# Tuning a nanobody against SPTBN5

Target, human spectrin beta chain, non-erythrocytic 5 (SPTBN5): TPTMEGSLEFKQHLLPGGRQPSSSSWDSCRGNLQGSSLSLFLDERMAAEKVASIALLDLTGARCERLRGRHGRKHTFSLRLTSGAEILFAAPSEEQAESWWRALGSTAA

Starting nanobody, numbered sequentially along the chain: EVQVVESGGGLVQPGGSLRLSCAASGFSLSTSGVGMGWYRQAPGNQHERVAIITSGGYTNYPDSVKGRFTISRDNAKNTGYLQMNSLKSEDTAVYYCATRVDYTFSAFWDYWGQGTQVTVSS

Predicted starting complex, target first:
Amino acid sequence: TPTMEGSLEFKQHLLPGGRQPSSSSWDSCRGNLQGSSLSLFLDERMAAEKVASIALLDLTGARCERLRGRHGRKHTFSLRLTSGAEILFAAPSEEQAESWWRALGSTAA
Amino acid sequence: EVQVVESGGGLVQPGGSLRLSCAASGFSLSTSGVGMGWYRQAPGNQHERVAIITSGGYTNYPDSVKGRFTISRDNAKNTGYLQMNSLKSEDTAVYYCATRVDYTFSAFWDYWGQGTQVTVSS
Repeated sequence: TPTMEGSLEFKQHLLPGGRQPSSSSWDSCRGNLQGSSLSLFLDERMAAEKVASIALLDLTGARCERLRGRHGRKHTFSLRLTSGAEILFAAPSEEQAESWWRALGSTAA
Repeated sequence: EVQVVESGGGLVQPGGSLRLSCAASGFSLSTSGVGMGWYRQAPGNQHERVAIITSGGYTNYPDSVKGRFTISRDNAKNTGYLQMNSLKSEDTAVYYCATRVDYTFSAFWDYWGQGTQVTVSS
């Protein structure tokens, strides 16, 4: 199972159950894909120490879709979890967005 | 019903201090996997993260508040806190408490409070 790691911006688009969050904005993180889990960390120290993530997303049954510069960012993709939650991600470049999209799509099956 | 309610906001002069509280109900802050964060939003701006505390006690702050703000929690009172020192006019915002109840099922933040206003003005 591939390991992928890198900088992302993320935005909570939908909460579990498909509910709208009371507020939603882009924030920065470092993503770490291991097996079927995507961990998000707020900084390099948190990621390196692996003490705790701000989110641990189970990709089993999830769907990943490339977006075309929506929601005020370029190089975006979405991740829809079986819970109904949806998180938007933006990568620093189109190449990185494609890499994330491919890695997440192959894991979500 | 799971909810969090912020309090402690108000008007304060530059250089002053405030302590915000985030009272939790419907769940326990001591539960493994529960995290808490504070965000703020000024008119016309996006939400800005100002503090996060993980279930293991790890804290994170952006440079804009590092050294001035401290997040903590008191599990006996089921309440989280944001101590804000050396306040500046740019800290003026509505402050929101957010919580992640179970990291294995969730998006980033499961529940958000309604916010408390902090105004830093002479």

All structures and outcomes here were computer predictions, with nothing measured in a lab.

## CDR3 and neighbouring CDR2

Step 1 put histidine in place of Ser106 and leucine in place of Phe108, both in the binder's CDR3 loop. The design was predicted to bind far better and became the current lead. The starting nanobody had no reliable placement, but now His106 rested against target Asp58, and Leu108 sat among target Phe10, Gln12, Ile54 and Ala55. Leucine plausibly fitted this mostly hydrophobic patch better than a bulky ring, though neither change was tested alone.

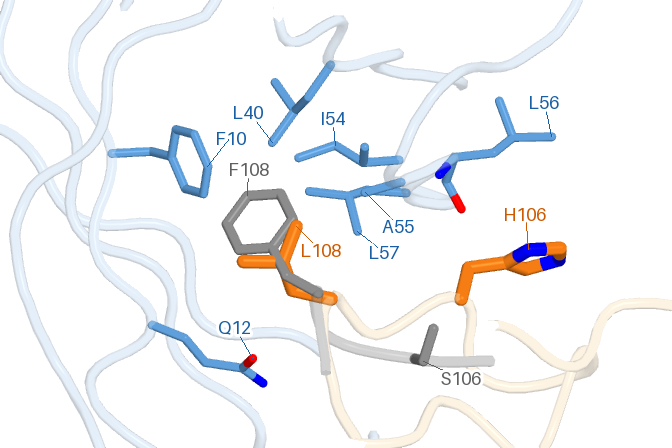
Leucine at 108 and histidine at 106 with target Phe10, Gln12, Ile54 and Ala55 (old side chains gray, new orange, target blue). Each close-up shows one of several predicted models, with close polar atoms joined by dashes; a bond that most other predictions lack is treated as absent in the text.

Step 2 tried isoleucine in place of Arg100, arginine in place of Phe105, leucine in place of Ala107 and phenylalanine in place of Asp110. These CDR3 changes were expected to hurt greatly and were dropped. Arg100 had hydrogen-bonded to the backbone of target Ile54, Ala107 had touched target Pro16, and Asp110's backbone had bonded to target Arg19. The variant could not be placed confidently, leaving the culprit unclear.

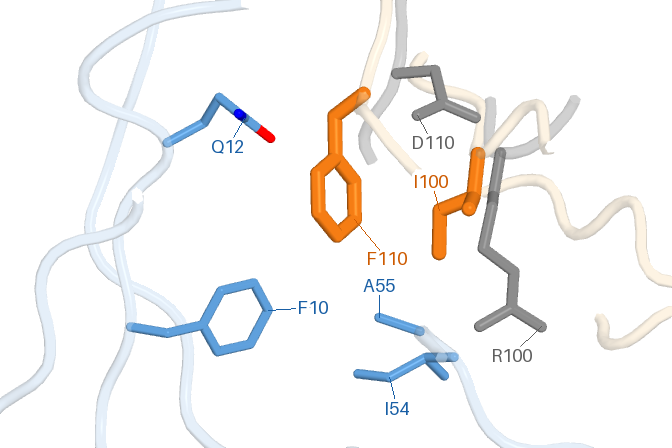
Phenylalanine at 110 and isoleucine at 100 with target Phe10, Gln12, Ile54 and Ala55, the old binder overlaid on the new pose.

Step 3 placed tyrosine in place of Thr54 in CDR2, serine in place of His106 and isoleucine in place of Leu108. Predicted binding was about the same, so the current lead stayed. Tyr54 leaned on target Ala52 and Ile54, whereas threonine had only grazed the surface. Ile108 reached target Leu40 and Ile87 and made a backbone hydrogen bond to Gln12, while Ser106 traded target Asp58 for a backbone bond to Ser83. Binder Tyr58 lost its hydrogen bond to target Asp43, perhaps offsetting any gain.

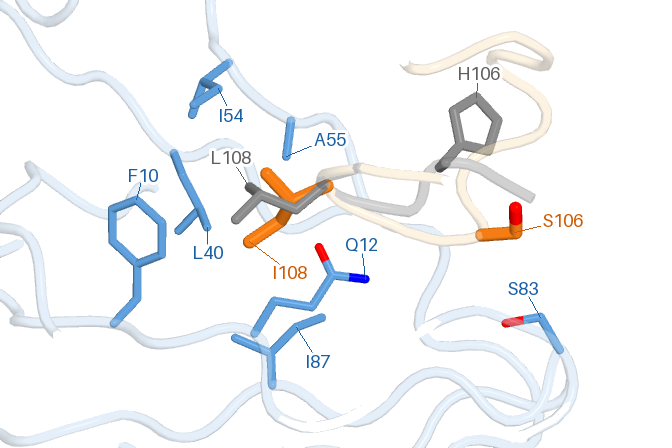
Isoleucine at 108 and serine at 106 with target Phe10, Gln12, Leu40, Ser83 and Ile87.

Step 4 again put serine in place of His106 and isoleucine in place of Leu108, now with glycine in place of Val101, phenylalanine in place of Tyr103 and serine in place of Thr104. This set was expected to help and was kept. Ser106 and Ile108 made the same backbone bonds as in step 3, and Ile108 again reached target Leu40 and Ile87. Ser104 newly brushed target Leu56, while positions 101 and 103 still made no lasting contact. They may have altered the loop's shape, but no single change could be credited.

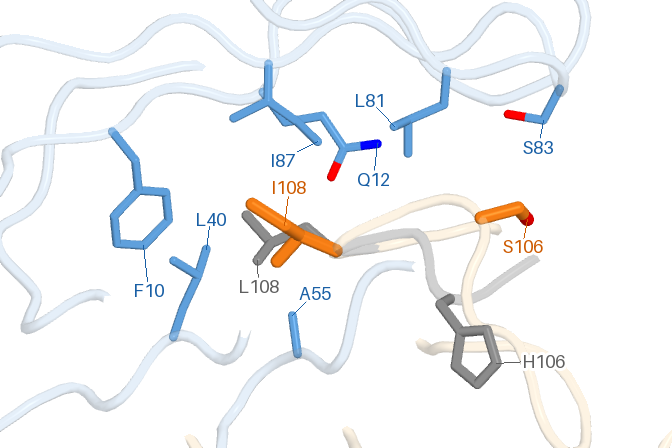
Isoleucine at 108 and serine at 106 with target Phe10, Leu40, Leu81, Ser83 and Ile87.

Step 5 combined valine in place of each of Ile52, Asn60 and Ile108 with methionine in place of Arg100 and tyrosine in place of Ala107. The variant was predicted to bind far worse and was discarded. In CDR2, Ile52 had covered target Leu42 and Ile54, and Asn60 had hydrogen-bonded to target Asp43. Shorter hydrophobic side chains, lost polar bonds or crowding at target Pro16 could all have mattered, but there was no dependable structure to tell.

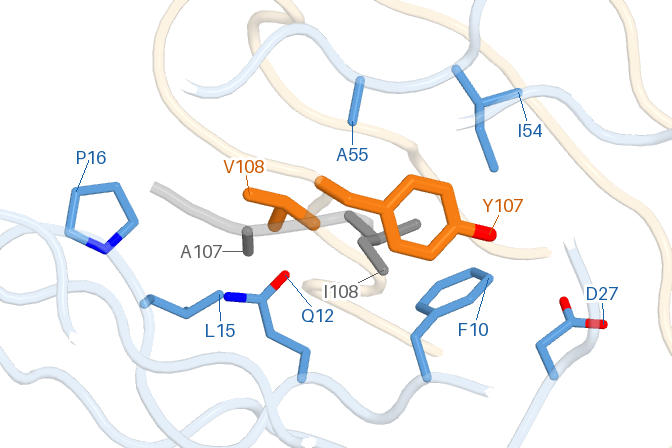
Tyrosine at 107 and valine at 108 with target Phe10, Gln12 and Pro16, the old binder overlaid on the new pose.

Step 6 introduced methionine in place of Thr54, tryptophan in place of Ser106, and glutamate in place of both Tyr58 and Ile108. The set was expected to hurt severely and was rejected. No trustworthy arrangement emerged. Tyr58 had lain against target Met46 and Ile108 in the patch around target Phe10, so the cost of burying charge against greasy surfaces was one likely cause.

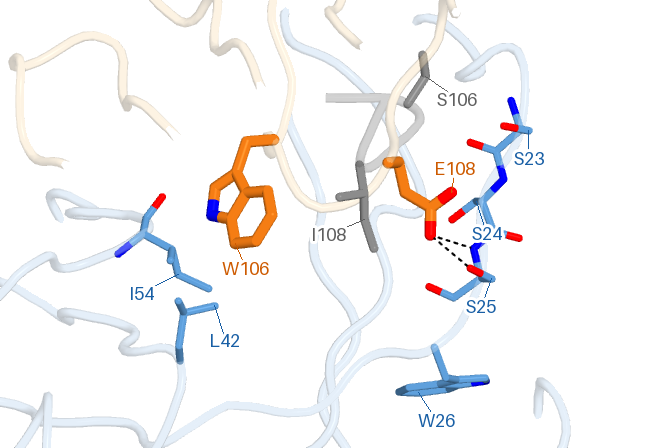
Glutamate at 108 and tryptophan at 106 with target Ser23, Trp26, Leu42 and Ile54, the old binder overlaid on the new pose.

## Across the three CDR loops

Step 7 put methionine in place of Val34 and valine in place of Met36 in CDR1, plus valine in place of Thr54, threonine in place of Phe103 and histidine in place of Ser106. Predicted to bind better, this became the current lead. His106 kept the backbone bond to target Ser83 and added packing against both that residue and Asp58. Met34 newly reached target Ile54, Val54 stayed on target Ala52, and positions 36 and 103 had no steady partners. Binder Tyr111 regained contact with target Arg19, while Arg100 lost its hydrogen bond. The extra packing may have outweighed that loss.

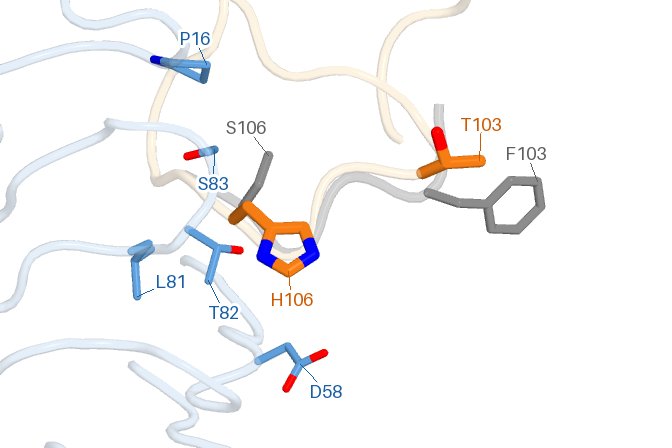
Histidine at 106 and threonine at 103 with target Pro16, Asp58 and Ser83.

Step 8 tested tryptophan in place of both Ile52 and Asp110. The pair was expected to hurt greatly and was not kept. Trp52 still touched target Leu42, but Trp110 lay against target Phe10 and Gln12 instead of bonding to Arg19. Framework His47 also moved from target Ser23 to Ser25, suggesting that the added bulk shifted the whole binder.

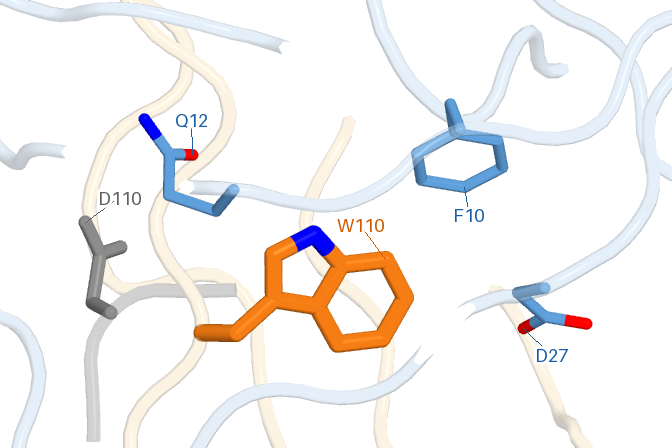
Tryptophan at 110 with target Phe10, Gln12 and Asp27, the old binder overlaid on the new pose.

Step 9 used valine in place of Arg100 and phenylalanine in place of Asp110. This design was predicted to bind far worse and was set aside. Arg100 had only skimmed target Ile54, Ala55 and Leu56, while Asp110 had held its backbone bond to target Arg19. The variant had no reliable placement, perhaps because these charged residues had supported CDR3's shape.

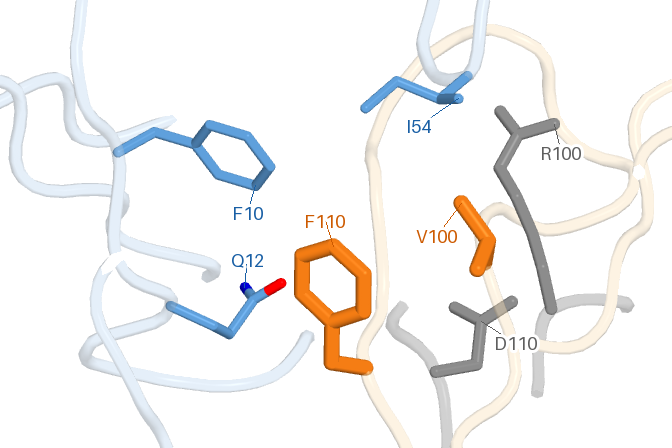
Phenylalanine at 110 and valine at 100 with target Phe10, Gln12 and Ile54, the old binder overlaid on the new pose.

Step 10 brought serine in place of Gly35 and arginine in place of His106. The pair was expected to help and was carried forward. Arg106 retained the backbone bond to target Ser83 but shifted its packing to Pro16, which its long side chain may have suited. Position 35, in CDR1, still had no steady contact. Arg100 regained its hydrogen bond and Ile108 added packing against target Gln12 and Ile54, although Met34 lost its contact.

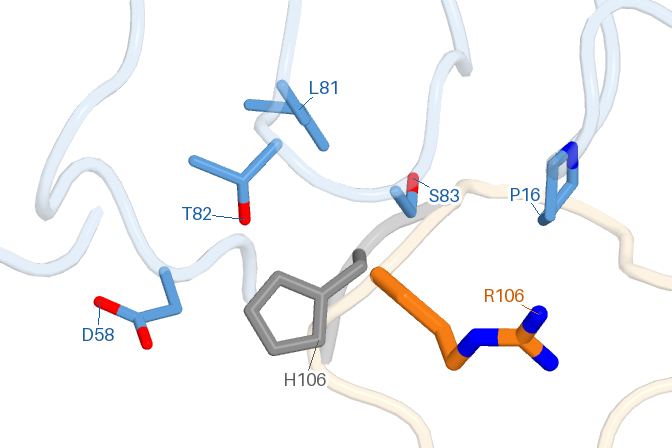
Arginine at 106 with target Pro16, Asp58 and Ser83.

## CDR2 beside target Leu42 and Ala52

Step 11 put leucine in place of Ile52. The variant was predicted to bind worse, so isoleucine stayed. Ile52 had spanned target Leu42 and Ile54, whereas leucine reached only the latter, and binder Asn60 also lost Leu42. New contacts from binder His47 and Tyr58 apparently did not compensate. Because the two side chains are isomers, the position of the branch probably mattered.

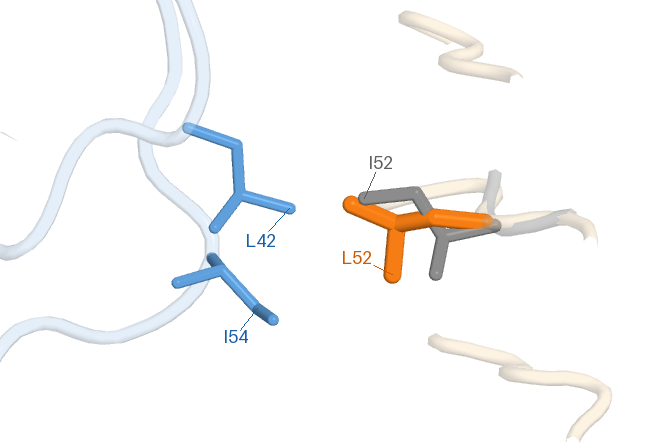
Leucine at 52 with target Leu42 and Ile54.

Step 12 tried isoleucine in place of the binder's Val54. The change was expected to help and joined the current lead. Valine had only grazed target Ala52, Ser53 and Ile54, while isoleucine settled against Ala52. Its extra carbon probably closed a small gap.

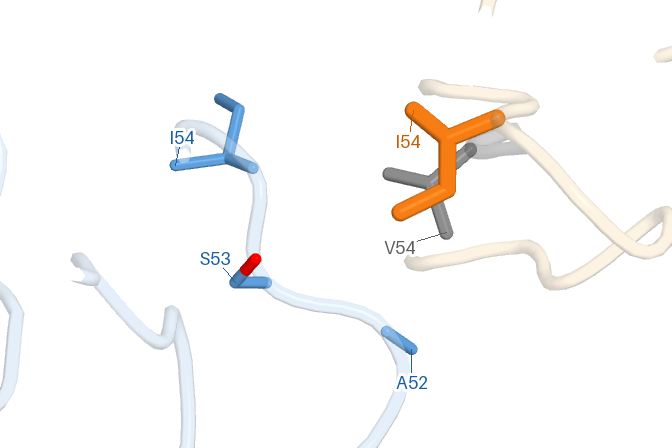
Isoleucine at binder position 54 with target Ala52, Ser53 and Ile54.

## CDR3 beside target Leu56 and Gln12

Step 13 paired valine in place of Phe105 with isoleucine in place of Asp110. The design was predicted to bind far worse and was dropped. By then Phe105 lay against target Leu56 and shared a backbone-to-backbone hydrogen bond with target Asp58. The variant could not be positioned with confidence, and either losing that ring or disturbing Asp110's bond to target Arg19 could have been responsible.

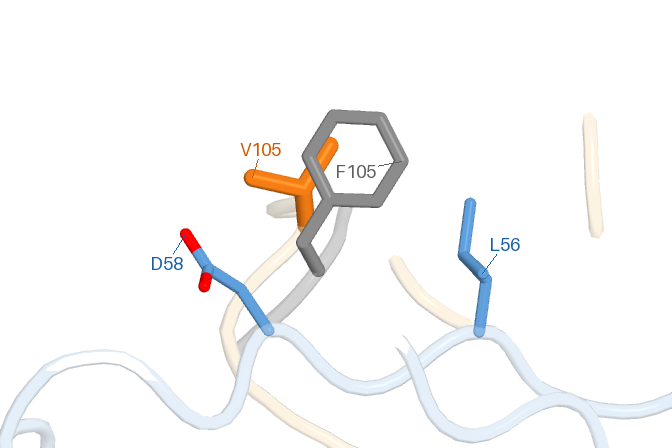
Valine at 105 with target Leu56 and Asp58.

Step 14 put asparagine in place of Trp109. This was expected to hurt greatly, and tryptophan was retained. Local contacts did not explain the result: the backbone bond to target Gln12 survived, and asparagine even added contact with Pro16. However, framework His47 lost its bonds to target Ser23 and Ser25, while binder Tyr39 engaged target Ser25 and Asp27. Tryptophan may therefore have braced the loop and set the binder's orientation.

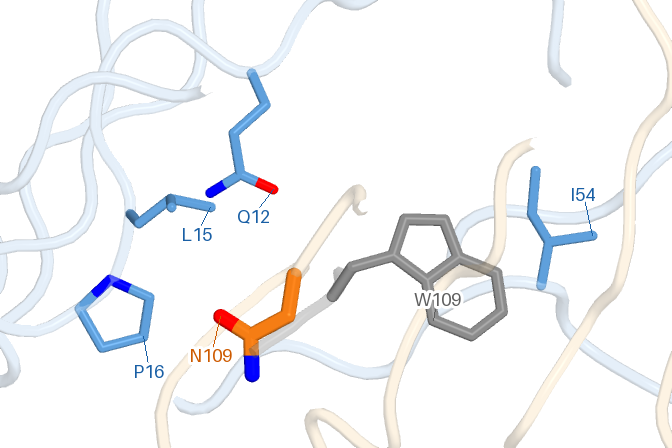
Asparagine at 109 with target Gln12, Leu15, Pro16 and Ile54.

## The whole interface

The best design came from step 12 and was predicted to bind far better than the start: EVQVVESGGGLVQPGGSLRLSCAASGFSLSTSGMSVGWYRQAPGNQHERVAIIISGGYTNYPDSVKGRFTISRDNAKNTGYLQMNSLKSEDTAVYYCATRGDTSFRAIWDYWGQGTQVTVSS

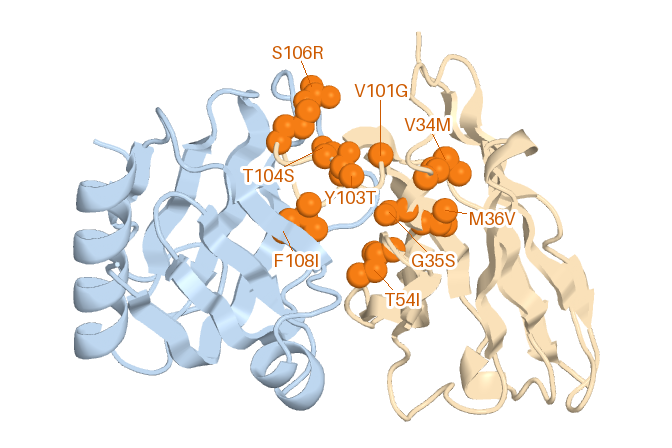
The final complex, with the target pale blue, the binder pale orange and side chains that differ from the start as orange spheres.

The predictions favored an interface centred on CDR3, with a branched hydrophobic residue, Ile108, against target Phe10, Ile54, Ala55 and Ile87. Around it, the binder's aromatic Phe105 covered target Leu56, long Arg106 and small Ala107 met target Pro16, and backbone bonds reached target Gln12, Arg19, Asp58 and Ser83. In CDR2, isoleucine was preferred over leucine at 52 and over valine at 54. Framework residues completed the modelled interface, with His47 and Trp112 near target Ser23, and Arg49 in a salt bridge with target Asp27.

The predictions also favored keeping tryptophan at 109, even though it met the target only through its backbone. Less certainly, since these changes came only in groups, they argued against charge at 108, bulky residues at 52 or 107, and hydrophobic replacements for Arg100 or Asp110.